The starting design was an 85-residue helical minibinder against a DNA-binding NarL/FixJ family response regulator from Actinomycetes.

Target sequence: MASLTERETEVLACLGEGMTNGQIAGRLCLSEATVKGHVSRLLEKLGCDNRTRAGLLAYEAGLR

Starting binder sequence: SSPAESLRRLKNALKKAKIILRFAVEGANGTDDPDEIRNILNYGDRQMDKVVARFEASGPSKKQKKAVKKFAKKAKKKFKKLKKR

In silico complex, binder last:
Amino acid sequence: MASLTERETEVLACLGEGMTNGQIAGRLCLSEATVKGHVSRLLEKLGCDNRTRAGLLAYEAGLR
Amino acid sequence: SSPAESLRRLKNALKKAKIILRFAVEGANGTDDPDEIRNILNYGDRQMDKVVARFEASGPSKKQKKAVKKFAKKAKKKFKKLKKR
């Protein structure tokens, strides 16, 4: 499994807080399109088929 | 088990159930892709079933079991409603 980049890790932590792409974009000062790209790549790296699963994994791991 | 430990298990079960509901609803509302919406809500439904089963296996009182089942039933109804859109 490929490791997450620093930005992907930040986005994953935000997913663990239950944030939308718009909220993440505002928090990290990125466009929503850029956030969607990060979400797509981190889901592939984690083997998750949806963002809610990734968010719950992050929540359980204490990344929130 | 002690009454404090039993209460802690109830609080943890309800907290996890509320988080599953929140993340599934927010995830489903954050996309227009029908396949992704269905996957998120089905996942939330399965996770809700797991929370109920694990909590019931811990030996809760009848009142505690009812409280968790009531929350889970409400959440599953919400998932079903969102899947119909």

The binder sat on the target through its first two helices. In helix 1, Phe23 lay among target Gly16, Glu17, Gly18, Gly55, Leu56 and Tyr59, while Ile19 and Ile20 rested on target Tyr59 and Leu56, respectively. Binder Lys16 formed a salt bridge with target Glu60, Arg22 hydrogen-bonded to the backbone of target Glu17, and Lys15 lay near the like charge of target Arg64. In helix 2, Ile40 met target Asn50 and Thr52, and Tyr43 met target Thr52, Arg53 and Leu56.

All structures and binding effects were computed rather than measured, and may be mistaken.

## Variant 1: Arg22Asn

Arg22Asn placed below the starting design in predicted binding. No reliable pose emerged, perhaps because asparagine was too short to replace arginine's hydrogen bond to the backbone of target Glu17.

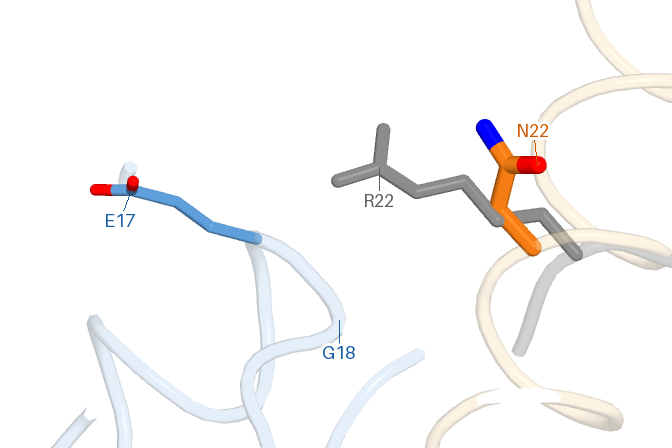
Arg22Asn near target Glu17 and Gly18, with the old side chain gray, the new one orange and target residues blue. These views use one predicted model apiece and draw its polar contacts as dashes; the text follows the consensus of the predictions, so the two can differ.

## Variant 2: Asn12Phe + Glu26Gln

With Asn12Phe + Glu26Gln, the modelled grip tightened, and this became the working design. Position 12, previously without a steady contact, now grazed target Arg64. Position 26 lost its negative charge but still only brushed target Gly18, and binder Tyr43 left target Thr52. These contacts did not explain the gain, and neither mutation could be credited separately.

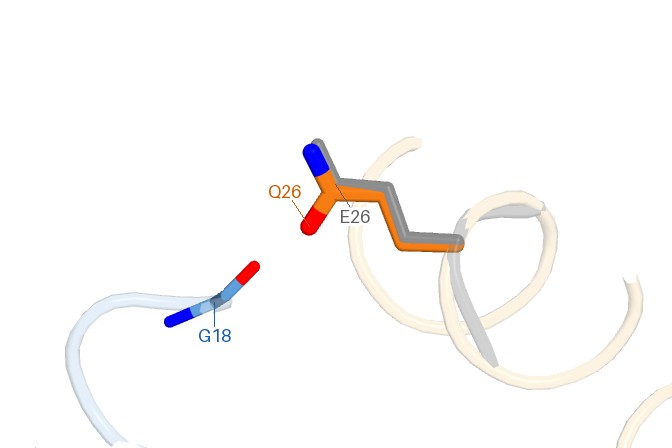
Glu26Gln beside target Gly18.

## Variant 3: Lys15Arg + Arg22Ala

The prediction for Lys15Arg + Arg22Ala was a loss. Lys15 had grazed target Tyr59 and Leu63, and arginine now hydrogen-bonded to Tyr59. Ala22, however, gave up the bond to target Glu17, which may have outweighed the new one. Binder Tyr43 regained target Thr52, a contact that came and went across variants without tracking their outcomes.

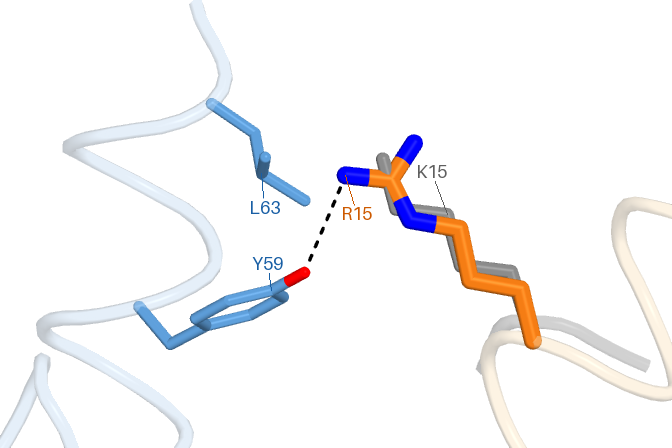
Lys15Arg with target Tyr59 and Leu63.

## Variant 4: Gln64His

Gln64His was computed to be about level with the working design and was not kept. Neither side chain at this helix 3 position held a steady target contact.

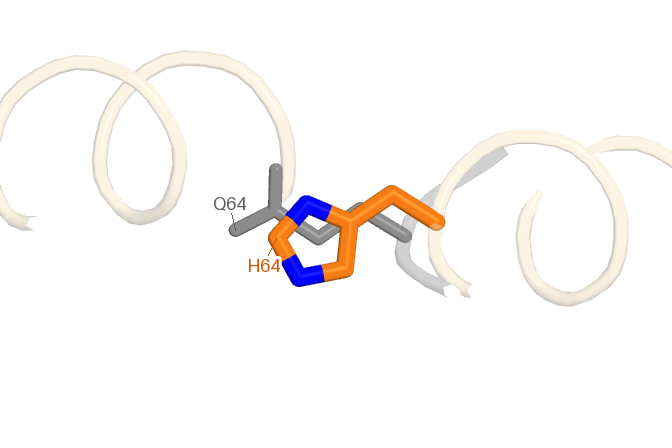
Gln64His, with no target residue close enough to be drawn.

## Variant 5: Ile40Phe

Ile40Phe loosened the predicted grip greatly. Isoleucine had fitted against target Asn50 and Thr52, whereas the variant had no dependable pose. The larger, rigid ring probably lacked room there.

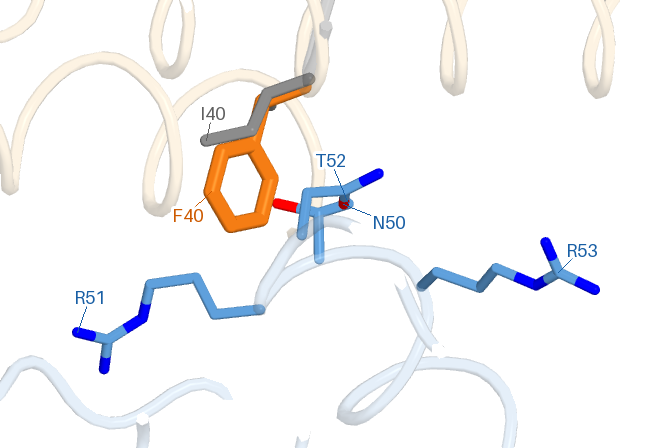
Ile40Phe laid onto the earlier pose, with target Asn50, Arg51, Thr52 and Arg53.

## Variant 6: Gln26Tyr

Gln26Tyr registered a loss in computed binding. Where glutamine had only skimmed target Gly18, tyrosine lay against target Met19, Thr20 and Arg51, and hydrogen-bonded to Arg51 and the backbones of Met19 and Asn21. This richer set of contacts left the decline unexplained.

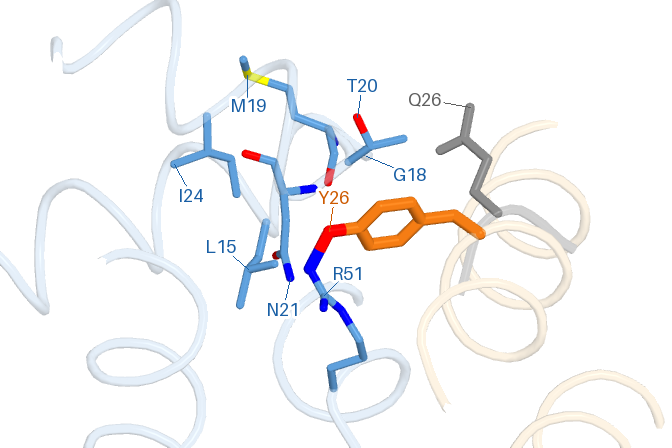
Gln26Tyr with target Leu15, Gly18, Met19, Thr20, Asn21, Ile24 and Arg51.

## Variant 7: Arg22Gln + Glu36Gln

Arg22Gln + Glu36Gln fell below the working design in predicted binding. Gln22 merely brushed target Glu17 and Gly18, without arginine's hydrogen bond. In helix 2, Gln36 bonded to the backbone of target Asp49 but lacked the charge that glutamate had held near target Arg51. Either lost charge could have mattered.

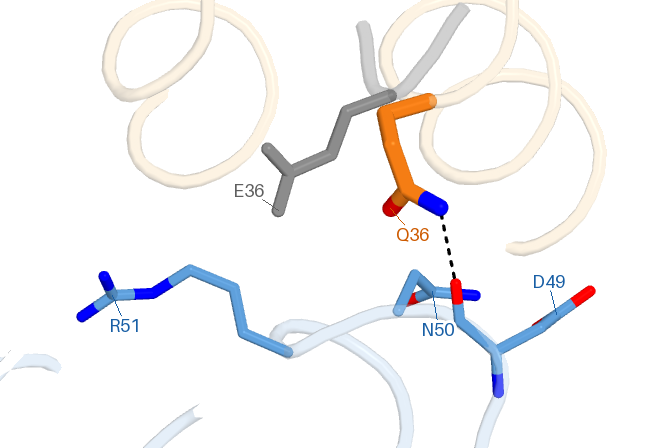
Glu36Gln with target Asp49, Asn50 and Arg51.

## Variant 8: Phe23Met

The modelled grip of the Phe23Met variant loosened. Methionine kept phenylalanine's packing against target Gly16, Gly18, Gly55, Leu56 and Tyr59, and its backbone hydrogen bond to Thr52. The contacts therefore offered no explanation, although a flexible chain generally costs more to immobilize than a ring.

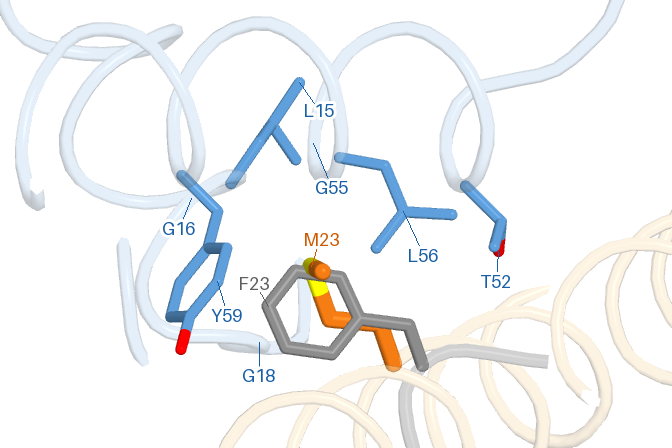
Phe23Met with target Leu15, Gly16, Gly18, Thr52, Gly55, Leu56 and Tyr59.

## Variant 9: Gln26Leu + Gly27Leu

For Gln26Leu + Gly27Leu, the prediction was a large loss. The original residues had lightly touched target Gly18 and Thr52, respectively, and the variant could not be placed with confidence. A leucine where glycine had approached the target may have caused crowding, but the pair was not separated.

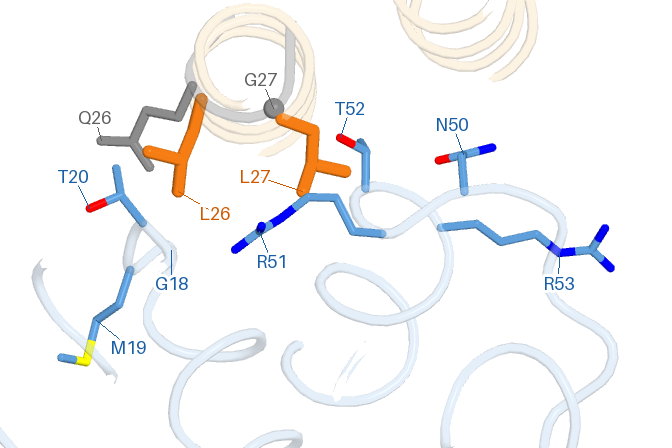
Gly27Leu and Gln26Leu laid onto the earlier pose, with target Gly18 to Thr20 and Asn50 to Arg53.

## Variant 10: Lys16Arg

Lys16Arg stood roughly level with the working design in computed binding and was not retained. Both residues formed the salt bridge with target Glu60, suggesting that either long, positive side chain served.

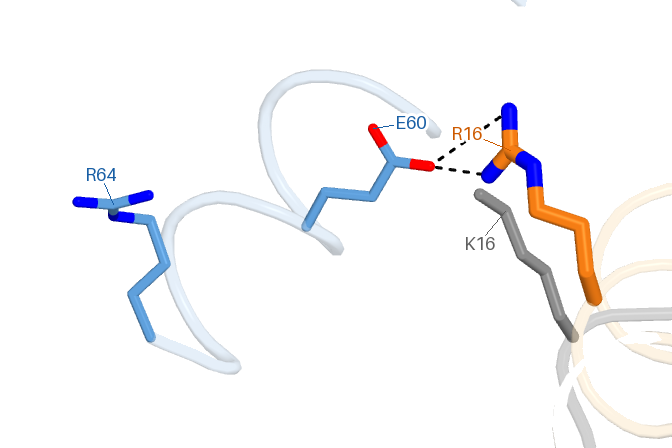
Lys16Arg with target Glu60 and Arg64.

## Variant 11: Arg22Ile + Asn39Leu

Arg22Ile + Asn39Leu weakened the predicted hold. Isoleucine, whose side chain cannot donate a hydrogen bond, lost target Glu17. Leu39 in helix 2 only grazed target Asp49 and Asn50, as asparagine had. Every replacement of Arg22 had now accompanied a decline, pointing to that position as the likelier cause.

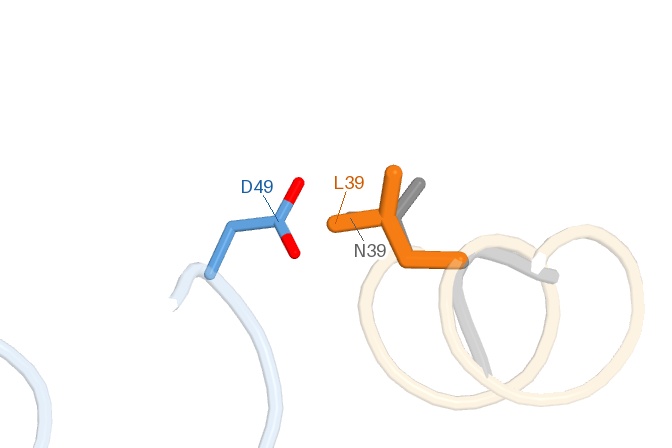
Asn39Leu beside target Asp49.

## Variant 12: Phe12Tyr + Ile19Leu

Phe12Tyr + Ile19Leu brought essentially no change in predicted binding and was set aside. Tyr12 lost the faint contact with target Arg64, while Leu19 rested on target Tyr59 as its isomer had. Binder Gln26 also settled against target Gly18.

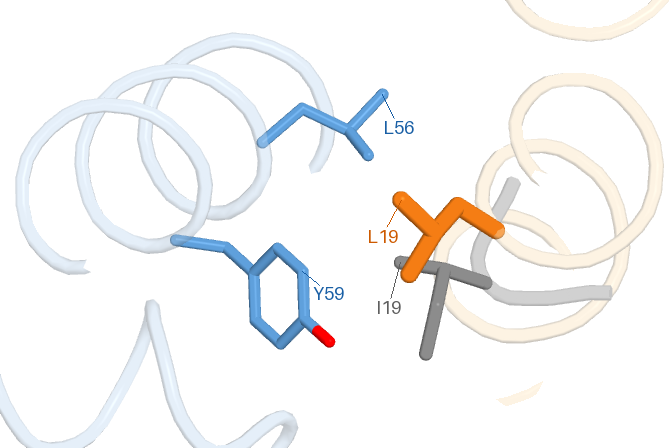
Ile19Leu with target Leu56 and Tyr59.

## Variant 13: Phe23Trp

Phe23Trp placed far below the working design in modelled binding. Phenylalanine had lain close against target Gly16, Gly18 and Gly55, and no credible pose was found with tryptophan. The shallow patch probably could not accommodate a double ring.

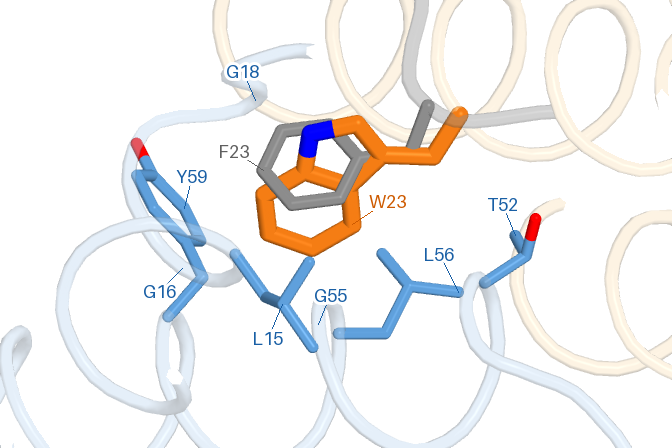
Phe23Trp with target Leu15, Gly16, Gly18, Thr52, Gly55, Leu56 and Tyr59.

## Variant 14: Ile19Leu + Ala24Ile

With Ile19Leu + Ala24Ile, the computed grip slackened. Leu19 reached target Leu56 as well as Tyr59, and Ile24 pressed on target Thr52, which alanine had only brushed. Binder Arg22 lost its bond to target Glu17. Since Ile19Leu had been tolerated in variant 12, bulk at position 24 was the more plausible cause.

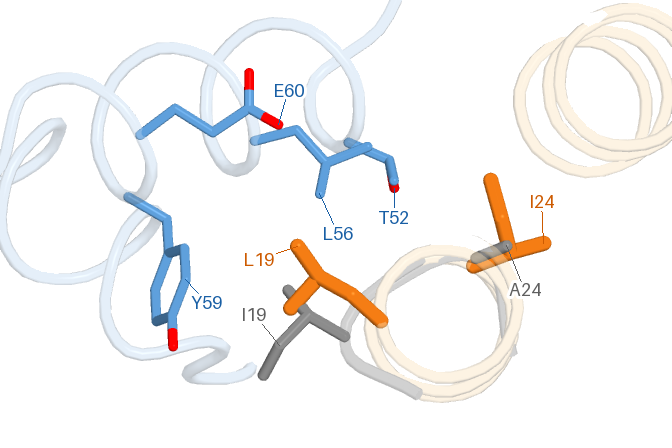
Ile19Leu and Ala24Ile with target Thr52, Leu56, Tyr59 and Glu60.

## Variant 15: Ile19Val

The prediction for Ile19Val was little change, so isoleucine stayed. Valine, though shorter, still lay against target Tyr59, which apparently accepted aliphatic partners of differing size.

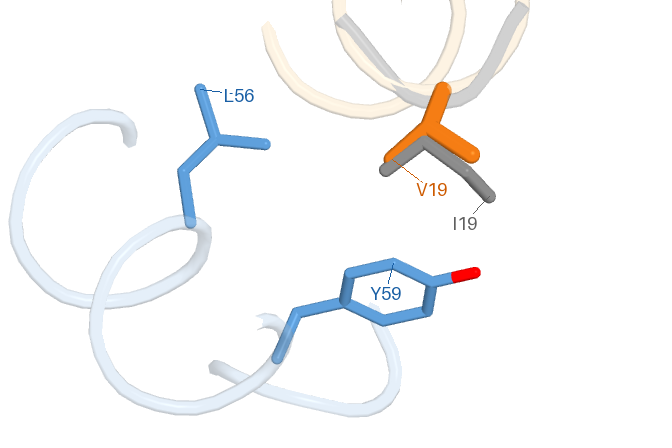
Ile19Val with target Leu56 and Tyr59.

## Variant 16: Lys15Arg + Gly27Ala

Lys15Arg + Gly27Ala fell far below the working design in predicted binding. Lys15 had skimmed target Tyr59 and Leu63, and Gly27 target Thr52, but the variant gave no reliable pose. Arg15 had allowed a pose in variant 3, whereas both replacements of Gly27 accompanied large losses, suggesting that even a methyl group crowded position 27.

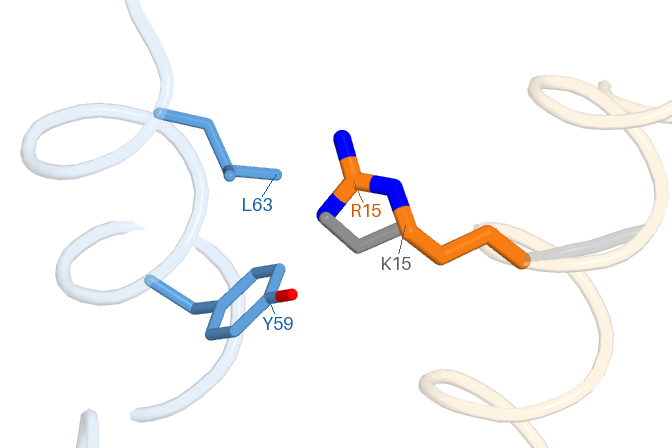
Lys15Arg laid onto the earlier pose, with target Tyr59 and Leu63.

## Variant 17: Phe23Asn

Phe23Asn tightened the modelled grip greatly and became the working design. Asparagine left the ring's glycine-rich patch, hydrogen-bonded to target Arg51 and the backbone of target Leu15, and nestled against Arg51 and Thr52.

The pose shifted as well. Binder Phe12 and Lys15 came to rest on target Tyr59, and Lys16 on target Leu56, while Arg22 lost its bond to target Glu17 and Ile40 left target Asn50 and Thr52. A small amide, able to donate and accept hydrogen bonds, plausibly allowed a seating that phenylalanine, methionine and tryptophan could not.

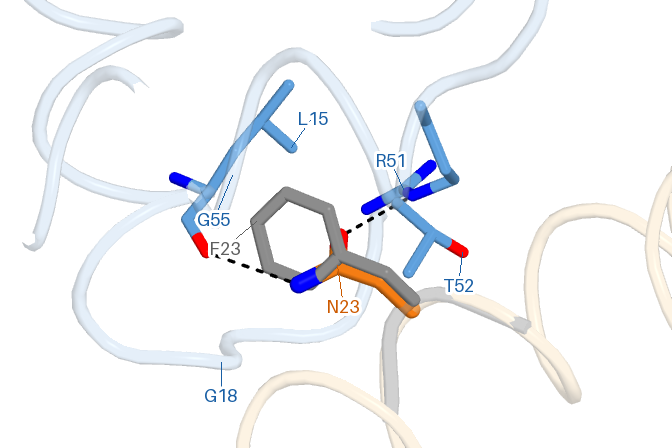
Phe23Asn, with the old binder laid onto the new pose, near target Leu15, Gly18, Arg51, Thr52 and Gly55.

## Variant 18: Gly30Asp

Gly30Asp gave a predicted gain and was kept. Glycine had only grazed target Lys36. Aspartate formed a salt bridge with target Arg51, hydrogen-bonded to target Asn21, and lay against Lys36, with which it also made a backbone hydrogen bond. Its negative charge probably suited this basic patch.

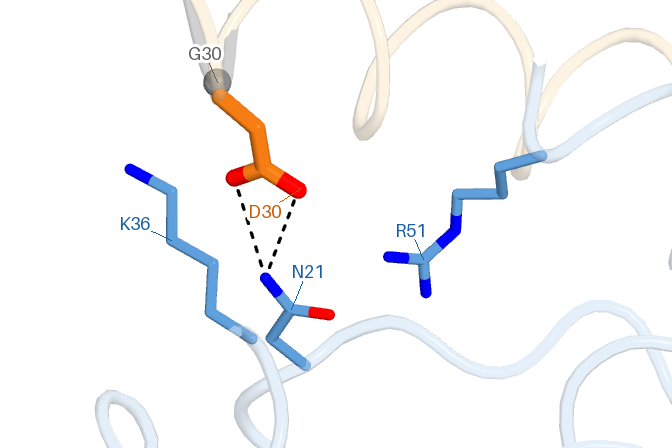
Gly30Asp with target Asn21, Lys36 and Arg51.

## Final design

The best design carried Asn12Phe + Phe23Asn + Glu26Gln + Gly30Asp. It had a confidently modelled interface and was predicted to bind far better than the starting design.

Final binder sequence: SSPAESLRRLKFALKKAKIILRNAVQGANDTDDPDEIRNILNYGDRQMDKVVARFEASGPSKKQKKAVKKFAKKAKKKFKKLKKR

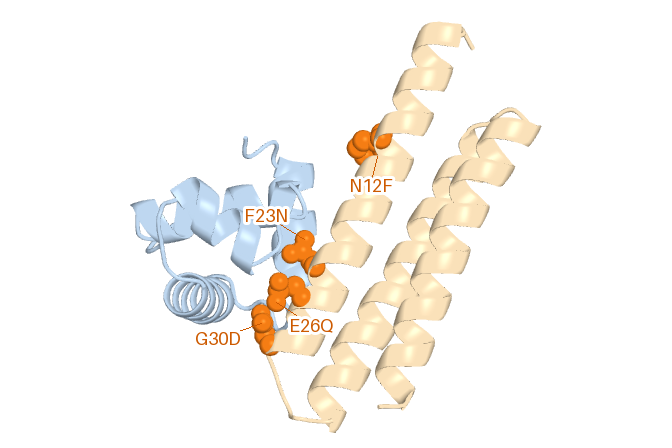
The whole final complex, with the target pale blue, the binder pale orange and side chains that differ from the start as orange spheres.

The predictions favored an interface carried mainly by helix 1, with a polar cluster around target Arg51. This comprised a small amide at binder position 23, an acid at 30, and Gln26, which lay against Arg51 and bonded to the backbone of target Asn21.

The other end favored nonpolar packing, with binder Phe12, Lys15 and Ile19 on target Tyr59, and Ile20 on target Thr52 and Leu56. A positive residue at position 16 paired with target Glu60. From helix 2, Tyr43 covered target Asn50, Thr52 and Arg53, and Gln47 met target Leu56.

Several preferences were tested only before the pose shifted. There, position 19 tolerated valine or leucine, and position 22 favored arginine, which finally rested on target Gly18. The predictions disfavored tryptophan or methionine at 23, tyrosine at 26 and phenylalanine at 40. On the weaker evidence of paired mutations, they also argued against enlarging Ala24 or Gly27, both close to target Thr52.